Biochemist: The target is a TlpA family protein disulfide reductase from Gammaproteobacteria.

Target sequence: MLKRLTSLMIVLTCLSASCFASDDTKPLQEFADFKAQHKGKVIYLDFWASWCTPCRKSFPWMNDMQAKYQQAGLVVVSVNLDSKRDNAIAFLQQTPADFHILYDEKGLLAKQFKLKGMPSSYLFNREGELVSAHTGFNGTKKVLYEQEITQQLAQ

Starting minibinder: VEKILAIFENENYRIILIRINEKTIRVEFYLKSKKDGKPEMVFDAYAKVEELKEVFDFLRKLFPDAEIPDISDEEFEKILQ

Folding the sequences together gives this model.
């Protein structure tokens, strides 16, 4: 589709190349915008990939957390780290998300957060400050994570 | 029964693949100190055995200086037989 405009828009051809570079850094701006949009809310941030076995188990729990605490001011957001978007889409068809998903195909957010494992989670208080970071997900950890969420919601 | 299936290594990194069960591999990723070569685990994950190429691609993306090799699905199948 864009190829049909190249001869008419030499400037657009250069802009198309710039758009590819901008798209590579887009998830950093999207997360910043998400935090600004949800100022005053507690944010539970998750990192996942389709190849991550325990990541699939956390999605029903995150759906439950979003539903349970939305009125108290919780917002759940997850960042997909698959290099191939189709892998993330196939995962989501089998494992629905009732929360926001950002795509970080180049790993820029993953690098900024210096991930130590998968899944990884980060909890931000109502002031937008990082107050907790964890790796992994299981039956014991989900109890701890919900306790931390409720503690921040009570602030 | 957990079993080490493969170790990938150069002067910068070590990756250990450990079978957890028929479908799941634990991937342990270590960076080696440039001073003494001492490995330190800096990332681990549990992954589907058929998606190890995706895991290596992810690690290569996060740690480009480690020089992690590009290994195909076919090569992984042979290594993990």
């Amino acid at each position: 589709m864009l190829k049909r405009l190249t001869s008419l828009m030499i400037v657009l051809t250069c802009l198309s190349a710039s758009c590819f570079a901008s798209d590579d850094t887009k998830p950093l701006q999207e997360f910043a915008d998400f935090k600004a949009q949800h100022k005053g809310k507690v944010i539970y941030l998750d990192f996942w990939a389709s190849w991550c076995t325990p990541c699939r188990k956390s999605f029903p729990w995150m759906n439950d957390m979003q539903a349970k605490y939305q009125q108290a001011g919780l917002v759940v957001v997850s960042v997909n780290l698959d290099s191939k978007r189709d892998n993330a889409i196939a995962f989501l068809q089998q494992t629905p998300a009732d929360f926001h998903i950002l795509y970080d195909e180049k790993g820029l957010l993953a690098k900024q957060f210096k991930l130590k494992g998968m899944p990884s989670s980060y909890l931000f208080n109502r002031e937008g400050e990082l107050v907790s970071a964890h790796t992994g997900f299981n039956g014991t950890k989900k109890v701890l994570y919900e306790q931390e969420i409720t503690q921040q919601l009570a602030q | 029964v957990e079993k080490i299936l493969a170790i990938f290594e150069n002067e910068n990194y070590r990756i250990i693949l450990i079978r957890i069960n028929e479908k799941t591999i634990r991937v342990e990723f270590y960076l080696k100190s440039k001073k003494d070569g001492k490995p330190e685990m800096v990332f681990d994950a549990y992954a589907k055995v058929e998606e190890l190429k995706e895991v290596f691609d992810f690690l290569r993306k996060l740690f480009p200086d480690a020089e992690i090799p590009d290994i195909s699905d076919e090569e992984f199948e042979k290594i993990l037989q």

Structural biologist: Every structure and binding outcome here is computed, not measured.

Biochemist: Is mutating the binder's alanine 47 to phenylalanine likely to hurt the interaction?

Structural biologist: Yes, it likely does. Either side chain, on the binder's fourth strand, touches the target's Trp51. But the binder's Lys48 loses its backbone hydrogen bond to that tryptophan, and Glu54 loses contact too, suggesting that the ring crowds the site.

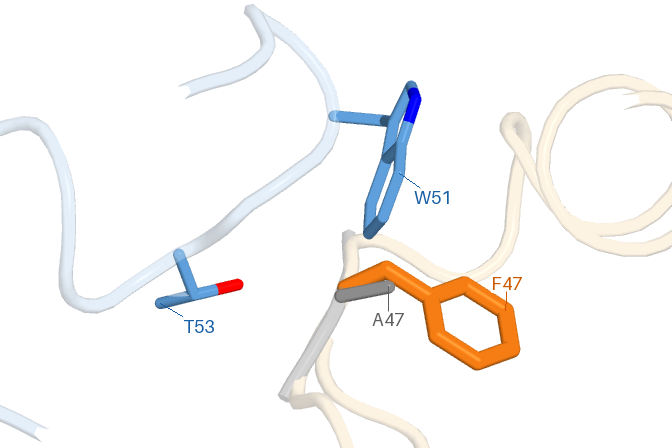
Alanine 47 to phenylalanine near the target's Trp51 and Thr53, with the old side chain gray, the new one orange and target residues blue. Each close-up shows one of several predicted models, with close polar atoms joined by dashes; the text counts only contacts that most of the models share.

Biochemist: What do threonine 24 to glutamine and phenylalanine 43 to glutamine do together?

Structural biologist: Decline, predicted to be large. Thr24, on strand three, only grazes the target's Thr53, whereas Phe43, on strand four, lies against its Leu115 through Met118. The variant has no reliable pose. Losing the hydrophobic ring is my suspect, though neither mutation is isolated.

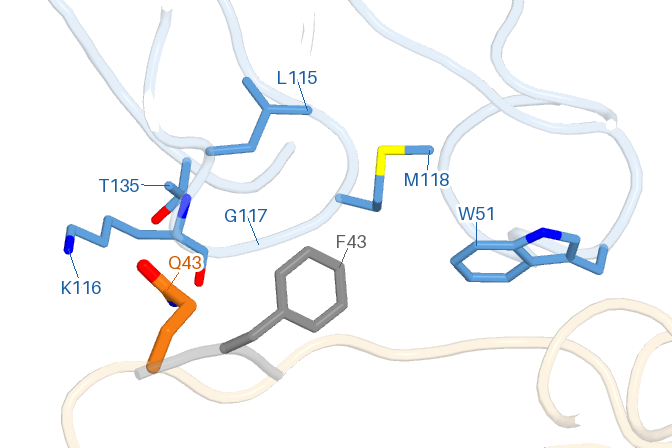
Phenylalanine 43 to glutamine, overlaid on the template's pose, near the target's Trp51 and Leu115 through Met118.

Biochemist: Is the binder improved by phenylalanine 43 to tyrosine, alanine 47 to valine and lysine 48 to glutamine?

Structural biologist: It appears not; predicted binding worsens sharply, with no dependable placement. Glutamine removes a positive charge near the target's Arg56, but the added hydroxyl at 43 or branching at 47 may fit poorly.

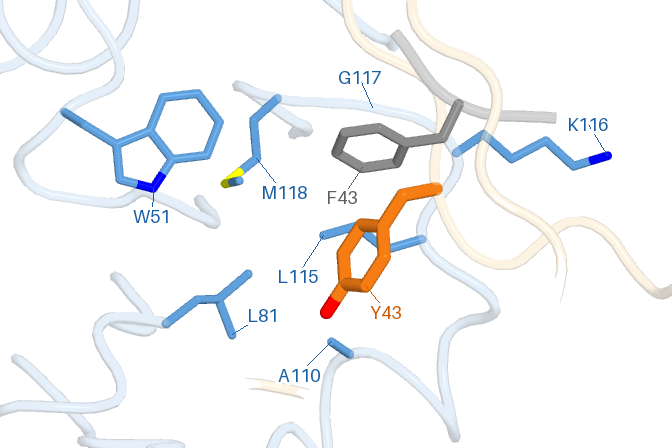
Phenylalanine 43 to tyrosine near the target's Trp51, Leu115 and Met118.

Biochemist: How does lysine 61 to glutamate compare with the template, our best design so far?

Structural biologist: It is predicted to bind more weakly. From the binder's helix, Lys61 hydrogen-bonds to the target's Ser83 and Glu105 backbone and rests against Lys106. Glutamate trades these for a salt bridge with the target's Lys111, apparently a poor exchange, since its carboxylate cannot donate hydrogen bonds.

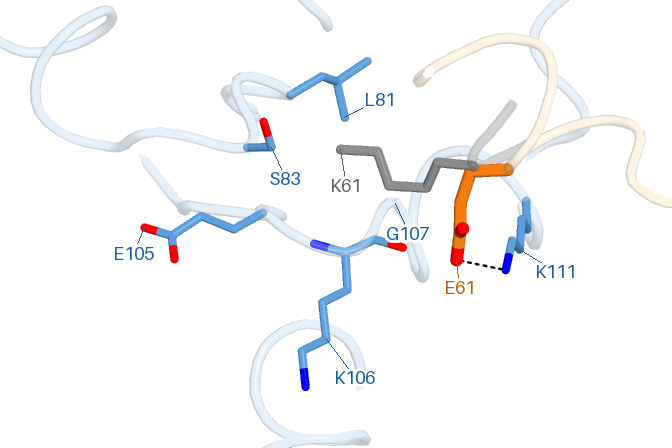
Lysine 61 to glutamate near the target's Ser83, Glu105, Lys106 and Lys111.

Biochemist: After alanine 45 to tyrosine, alanine 47 to valine and glutamate 54 to lysine, does binding go down?

Structural biologist: Yes, steeply in the prediction, and the pose becomes uncertain. All three original residues touch the target's Trp51. Enlarging both alanines may leave it too little room, but the charge reversal could also contribute.

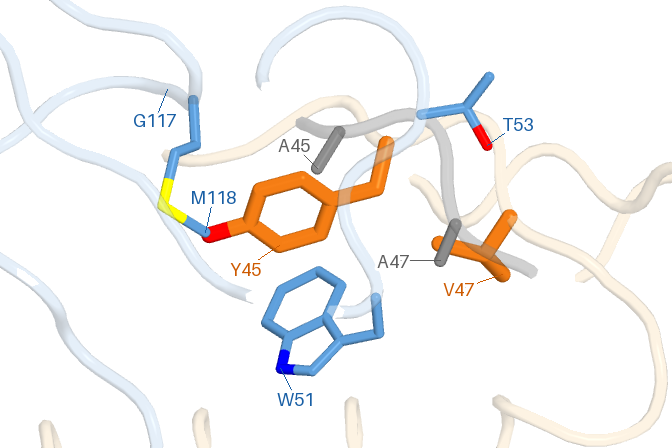
Alanine 45 to tyrosine and alanine 47 to valine near the target's Trp51 and Met118.

Biochemist: Are phenylalanine 43 to alanine and valine 55 to alanine likely to hurt?

Structural biologist: Yes, probably badly; no convincing complex emerges. Phe43 covers the target's loop around Gly117, and the helical Val55 meets its Trp51. Trimming both presumably strips away too much hydrophobic packing.

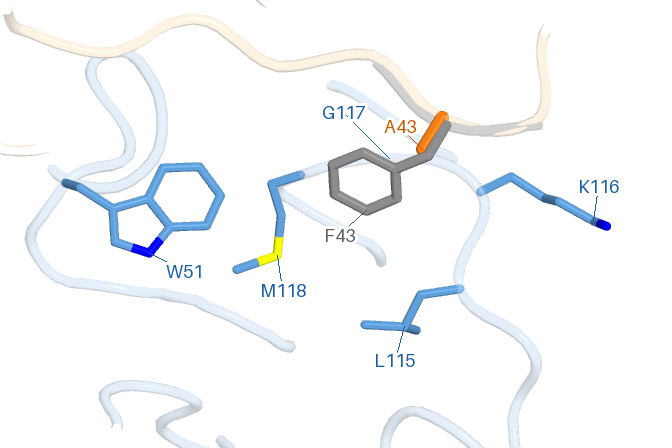
Phenylalanine 43 to alanine, overlaid on the template's pose, near the target's Trp51 and Leu115 through Met118.

Biochemist: Give me a word for the effect of leucine 62 to methionine.

Structural biologist: Improvement, as predicted, so this becomes the template. From the helix, leucine touches the target's Ala110; the longer, more flexible methionine also reaches Lys111. The binder's Phe43 now meets the target's Trp51, and Lys61 hydrogen-bonds to its Leu81 backbone, suggesting a snugger fit overall.

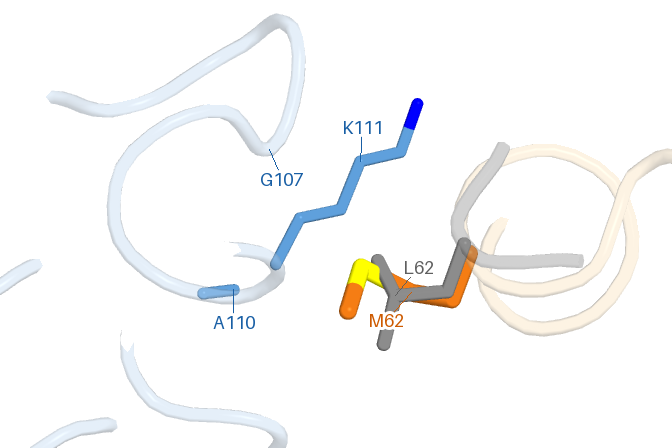
Leucine 62 to methionine near the target's Gly107, Ala110 and Lys111.

Biochemist: Do glutamate 28 to arginine and methionine 62 to leucine improve the binder?

Structural biologist: It appears not; computed binding worsens. Position 28, on strand three, makes no lasting target contact either way. Leucine gives up the target's Lys111, and hydrogen bonds to its Met118 and Leu81 backbones disappear. The reversion may be explanation enough.

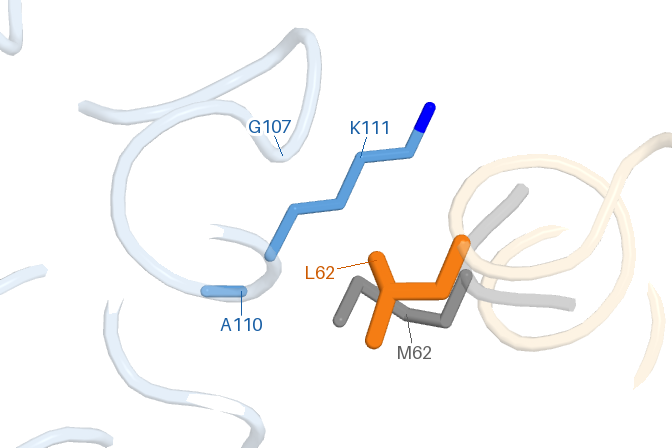
Methionine 62 to leucine near the target's Gly107, Ala110 and Lys111.

Biochemist: How does the phenylalanine 58 to methionine variant compare with the template?

Structural biologist: It is expected to bind less tightly. This helix ring spans the target's Trp51, Leu81 and Met118, and methionine misses Met118. The binder's Ala45 and Lys48 gain contacts, but Lys61 loses its bonds to the target's Leu81 and Ser83. A broad, rigid ring seems to fill this space better.

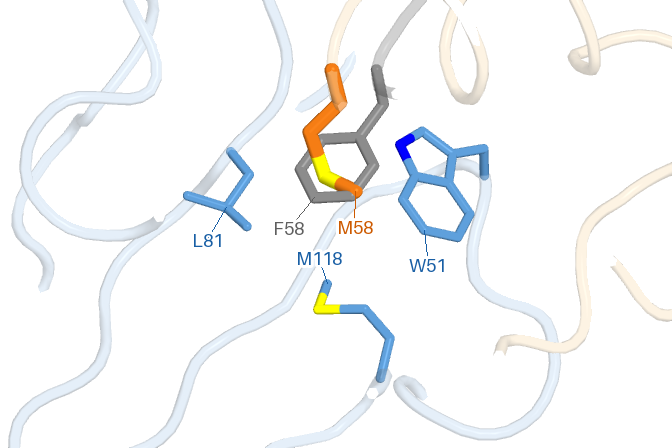
Phenylalanine 58 to methionine near the target's Trp51, Leu81 and Met118.

Biochemist: With tyrosine 46 to phenylalanine and methionine 62 to leucine, does binding drop?

Structural biologist: Yes, it is predicted to. On strand four, either ring at 46 touches the target's Pro54 while the backbone bonds to its Thr53. Leucine again loses the target's Lys111, and the binder's Phe43 and Phe58 shed contacts, so I suspect the reversion more than the missing hydroxyl.

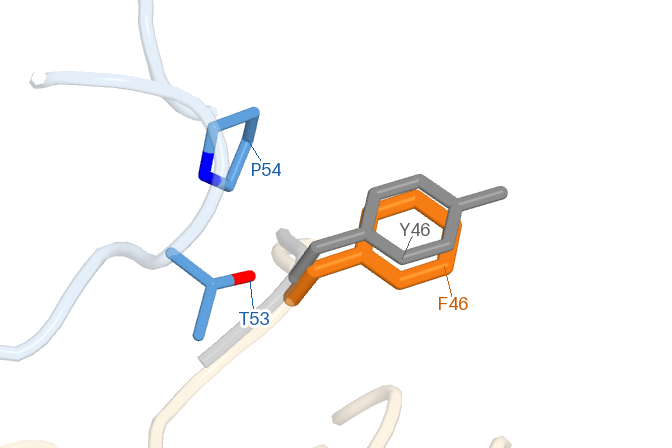
Tyrosine 46 to phenylalanine near the target's Thr53 and Pro54.

Biochemist: Would phenylalanine 43 to glutamate hurt the interaction?

Structural biologist: Yes, likely a great deal. The binder shifts, and Glu43 lies against the target's Thr135 and Gly136, forming a salt bridge with Lys141. The binder's Asp44 loses its backbone pairing with the target's Lys116 and Met118. The ring's largely nonpolar site probably cannot accommodate a charge.

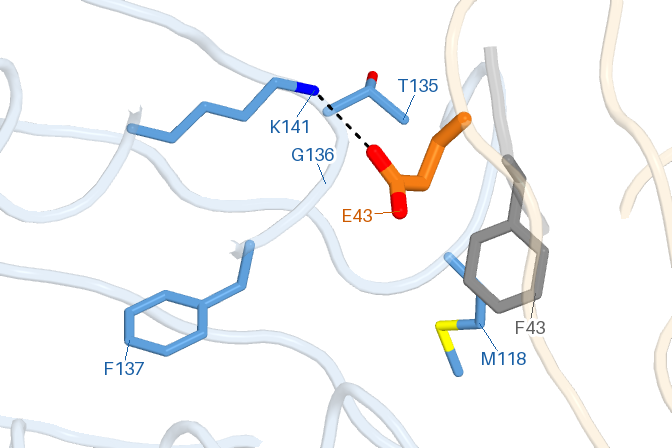
Phenylalanine 43 to glutamate, with the old binder overlaid on the new pose, near the target's Thr135, Gly136 and Lys141.

Biochemist: What follows from aspartate 44 to glutamate, alanine 47 to phenylalanine and lysine 48 to aspartate?

Structural biologist: Decline, and a large one in the model. Position 44 keeps its backbone pairing. Asp48 removes the like charge near the target's Arg56, but forms no salt bridge and loses the backbone bond to its Trp51. Phe47 alone also costs that bond, making it the likeliest culprit.

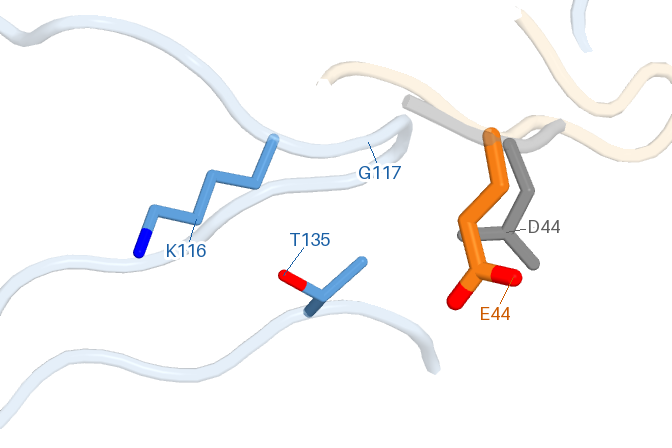
Aspartate 44 to glutamate near the target's Lys116, Gly117 and Thr135.

Biochemist: Is the binder better with alanine 47 to isoleucine and valine 55 to phenylalanine?

Structural biologist: It appears not; predicted binding is much worse. Both still touch the target's Trp51, but the binder's Asp44 and Lys61 lose hydrogen bonds to the target's Met118 and Leu81, respectively. Extra bulk around the tryptophan may pry the surfaces apart.

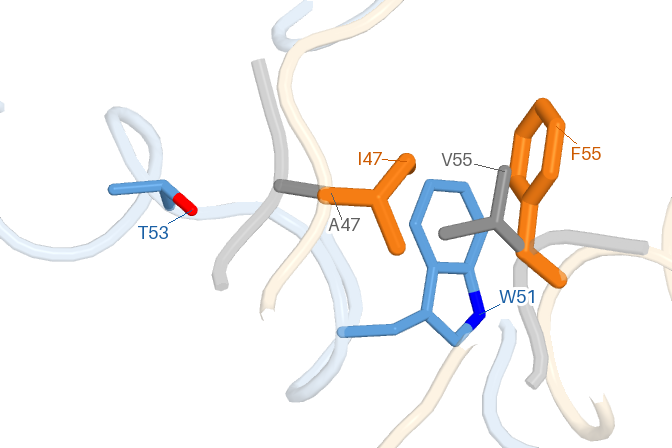
Alanine 47 to isoleucine and valine 55 to phenylalanine near the target's Trp51 and Thr53.

Biochemist: How does the variant with aspartate 44 to glutamate and tyrosine 46 to aspartate compare?

Structural biologist: It is predicted to bind more tightly than the template, and replaces it. The contacts don't explain why: 44 still pairs with the backbone of the target's Lys116 and Met118, and 46 still bonds to its Thr53 and touches Pro54. Added negative charge might suit the target's nearby basic residues, but neither mutation can be credited alone.

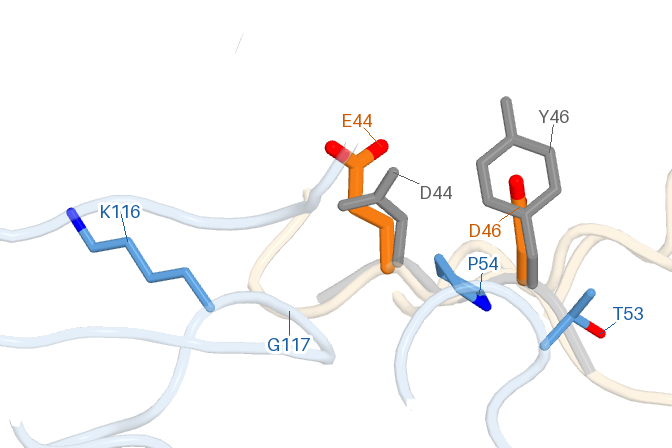
Tyrosine 46 to aspartate and aspartate 44 to glutamate near the target's Thr53, Pro54, Lys116 and Gly117.

Biochemist: After phenylalanine 43 to tryptophan, does binding fall?

Structural biologist: Yes, in the model it does. Tryptophan keeps most of phenylalanine's contacts but loses the target's Leu115, and the binder's Phe58 parts from the target's Met118. The site seems sized for the smaller ring.

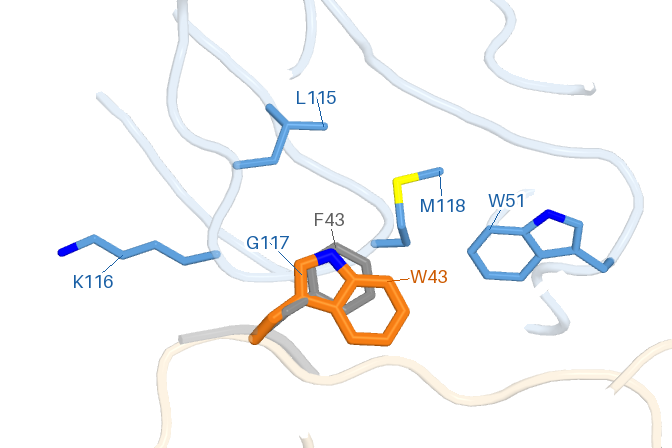
Phenylalanine 43 to tryptophan near the target's Trp51 and Leu115 through Met118.

Biochemist: Are glutamate 54 to glutamine and phenylalanine 58 to glutamine likely to hurt?

Structural biologist: Yes, probably severely. Both helix positions still touch the target's Trp51, but 58 loses its Met118. The binder's Lys61 and Met62 lose contacts with the target's Lys111, though Met62 picks up Leu115. A polar amide among hydrophobic residues at 58 is the more plausible cause.

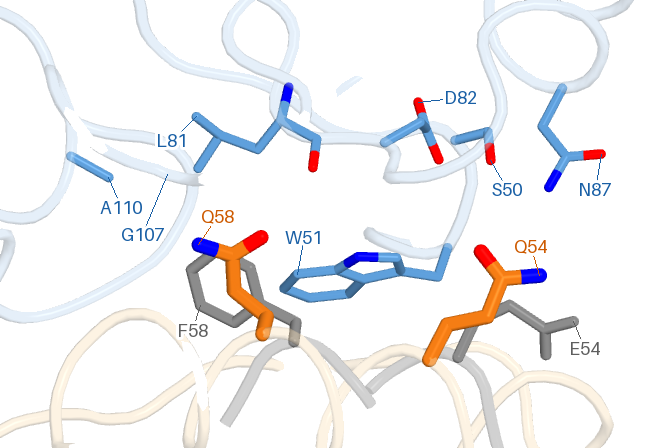
Phenylalanine 58 to glutamine and glutamate 54 to glutamine near the target's Trp51 and Leu81.

Biochemist: What is your word for lysine 48 to aspartate, glutamate 51 to asparagine and aspartate 65 to glutamate?

Structural biologist: Improvement, by prediction, and all three are kept. Where lysine faced the target's Arg56 with a like charge, Asp48 forms a salt bridge. It also adds a hydrogen bond to the target's Thr53 and, with alanine at 47 this time, keeps the backbone bond to Trp51. In the binder's loops, Asn51 still touches that tryptophan and position 65 still has no stable contact. Asp48 probably contributes most, though it isn't isolated.

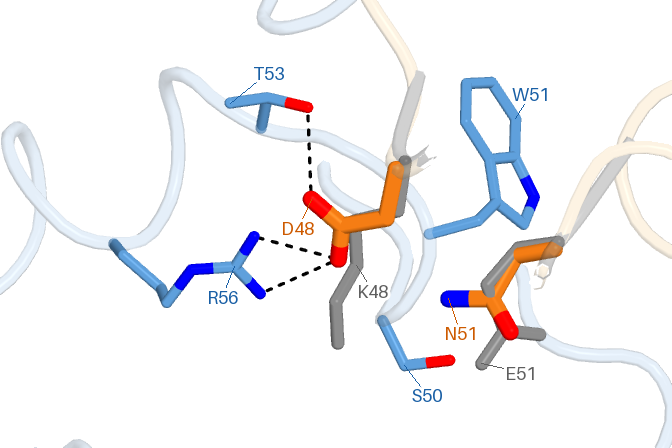
Lysine 48 to aspartate and glutamate 51 to asparagine near the target's Trp51, Thr53 and Arg56.

Biochemist: Which design comes out best overall?

Structural biologist: That last variant, carrying Glu44, Asp46, Asp48, Asn51, Met62 and Glu65. It is predicted to bind far better than the starting design, with a confidently modelled interface.

Final sequence: VEKILAIFENENYRIILIRINEKTIRVEFYLKSKKDGKPEMVFEADADVENLKEVFDFLRKMFPEAEIPDISDEEFEKILQ

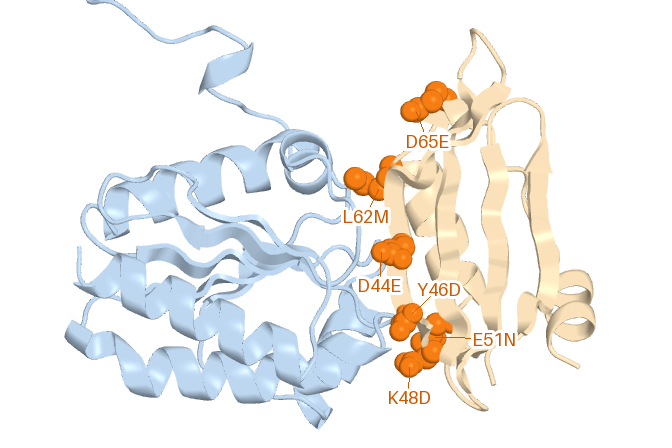
The final complex, with the target pale blue, the binder pale orange and side chains that differ from the start as orange spheres.

Biochemist: So what does this target want from a binder?

Structural biologist: The predictions favor a strand whose backbone, at 44, 46 and 48, pairs with the target's Lys116, Met118, Thr53 and Trp51. Acidic side chains suit those binder positions, with the clearest rationale at 48, opposite the target's Arg56.

They also favor a close fit around the target's Trp51 and Met118: phenylalanines at 43 and 58, small residues at 45 and 47, and valine at 55, although 45 and 55 change only alongside other mutations. Farther along the helix, they prefer lysine at 61 to donate hydrogen bonds, and methionine at 62 against the target's Ala110 and Lys111.

They argue against bulk at 47, polar or oversized replacements for Phe43, giving up the ring at 58, and trading packing or a hydrogen-bond network for a lone salt bridge.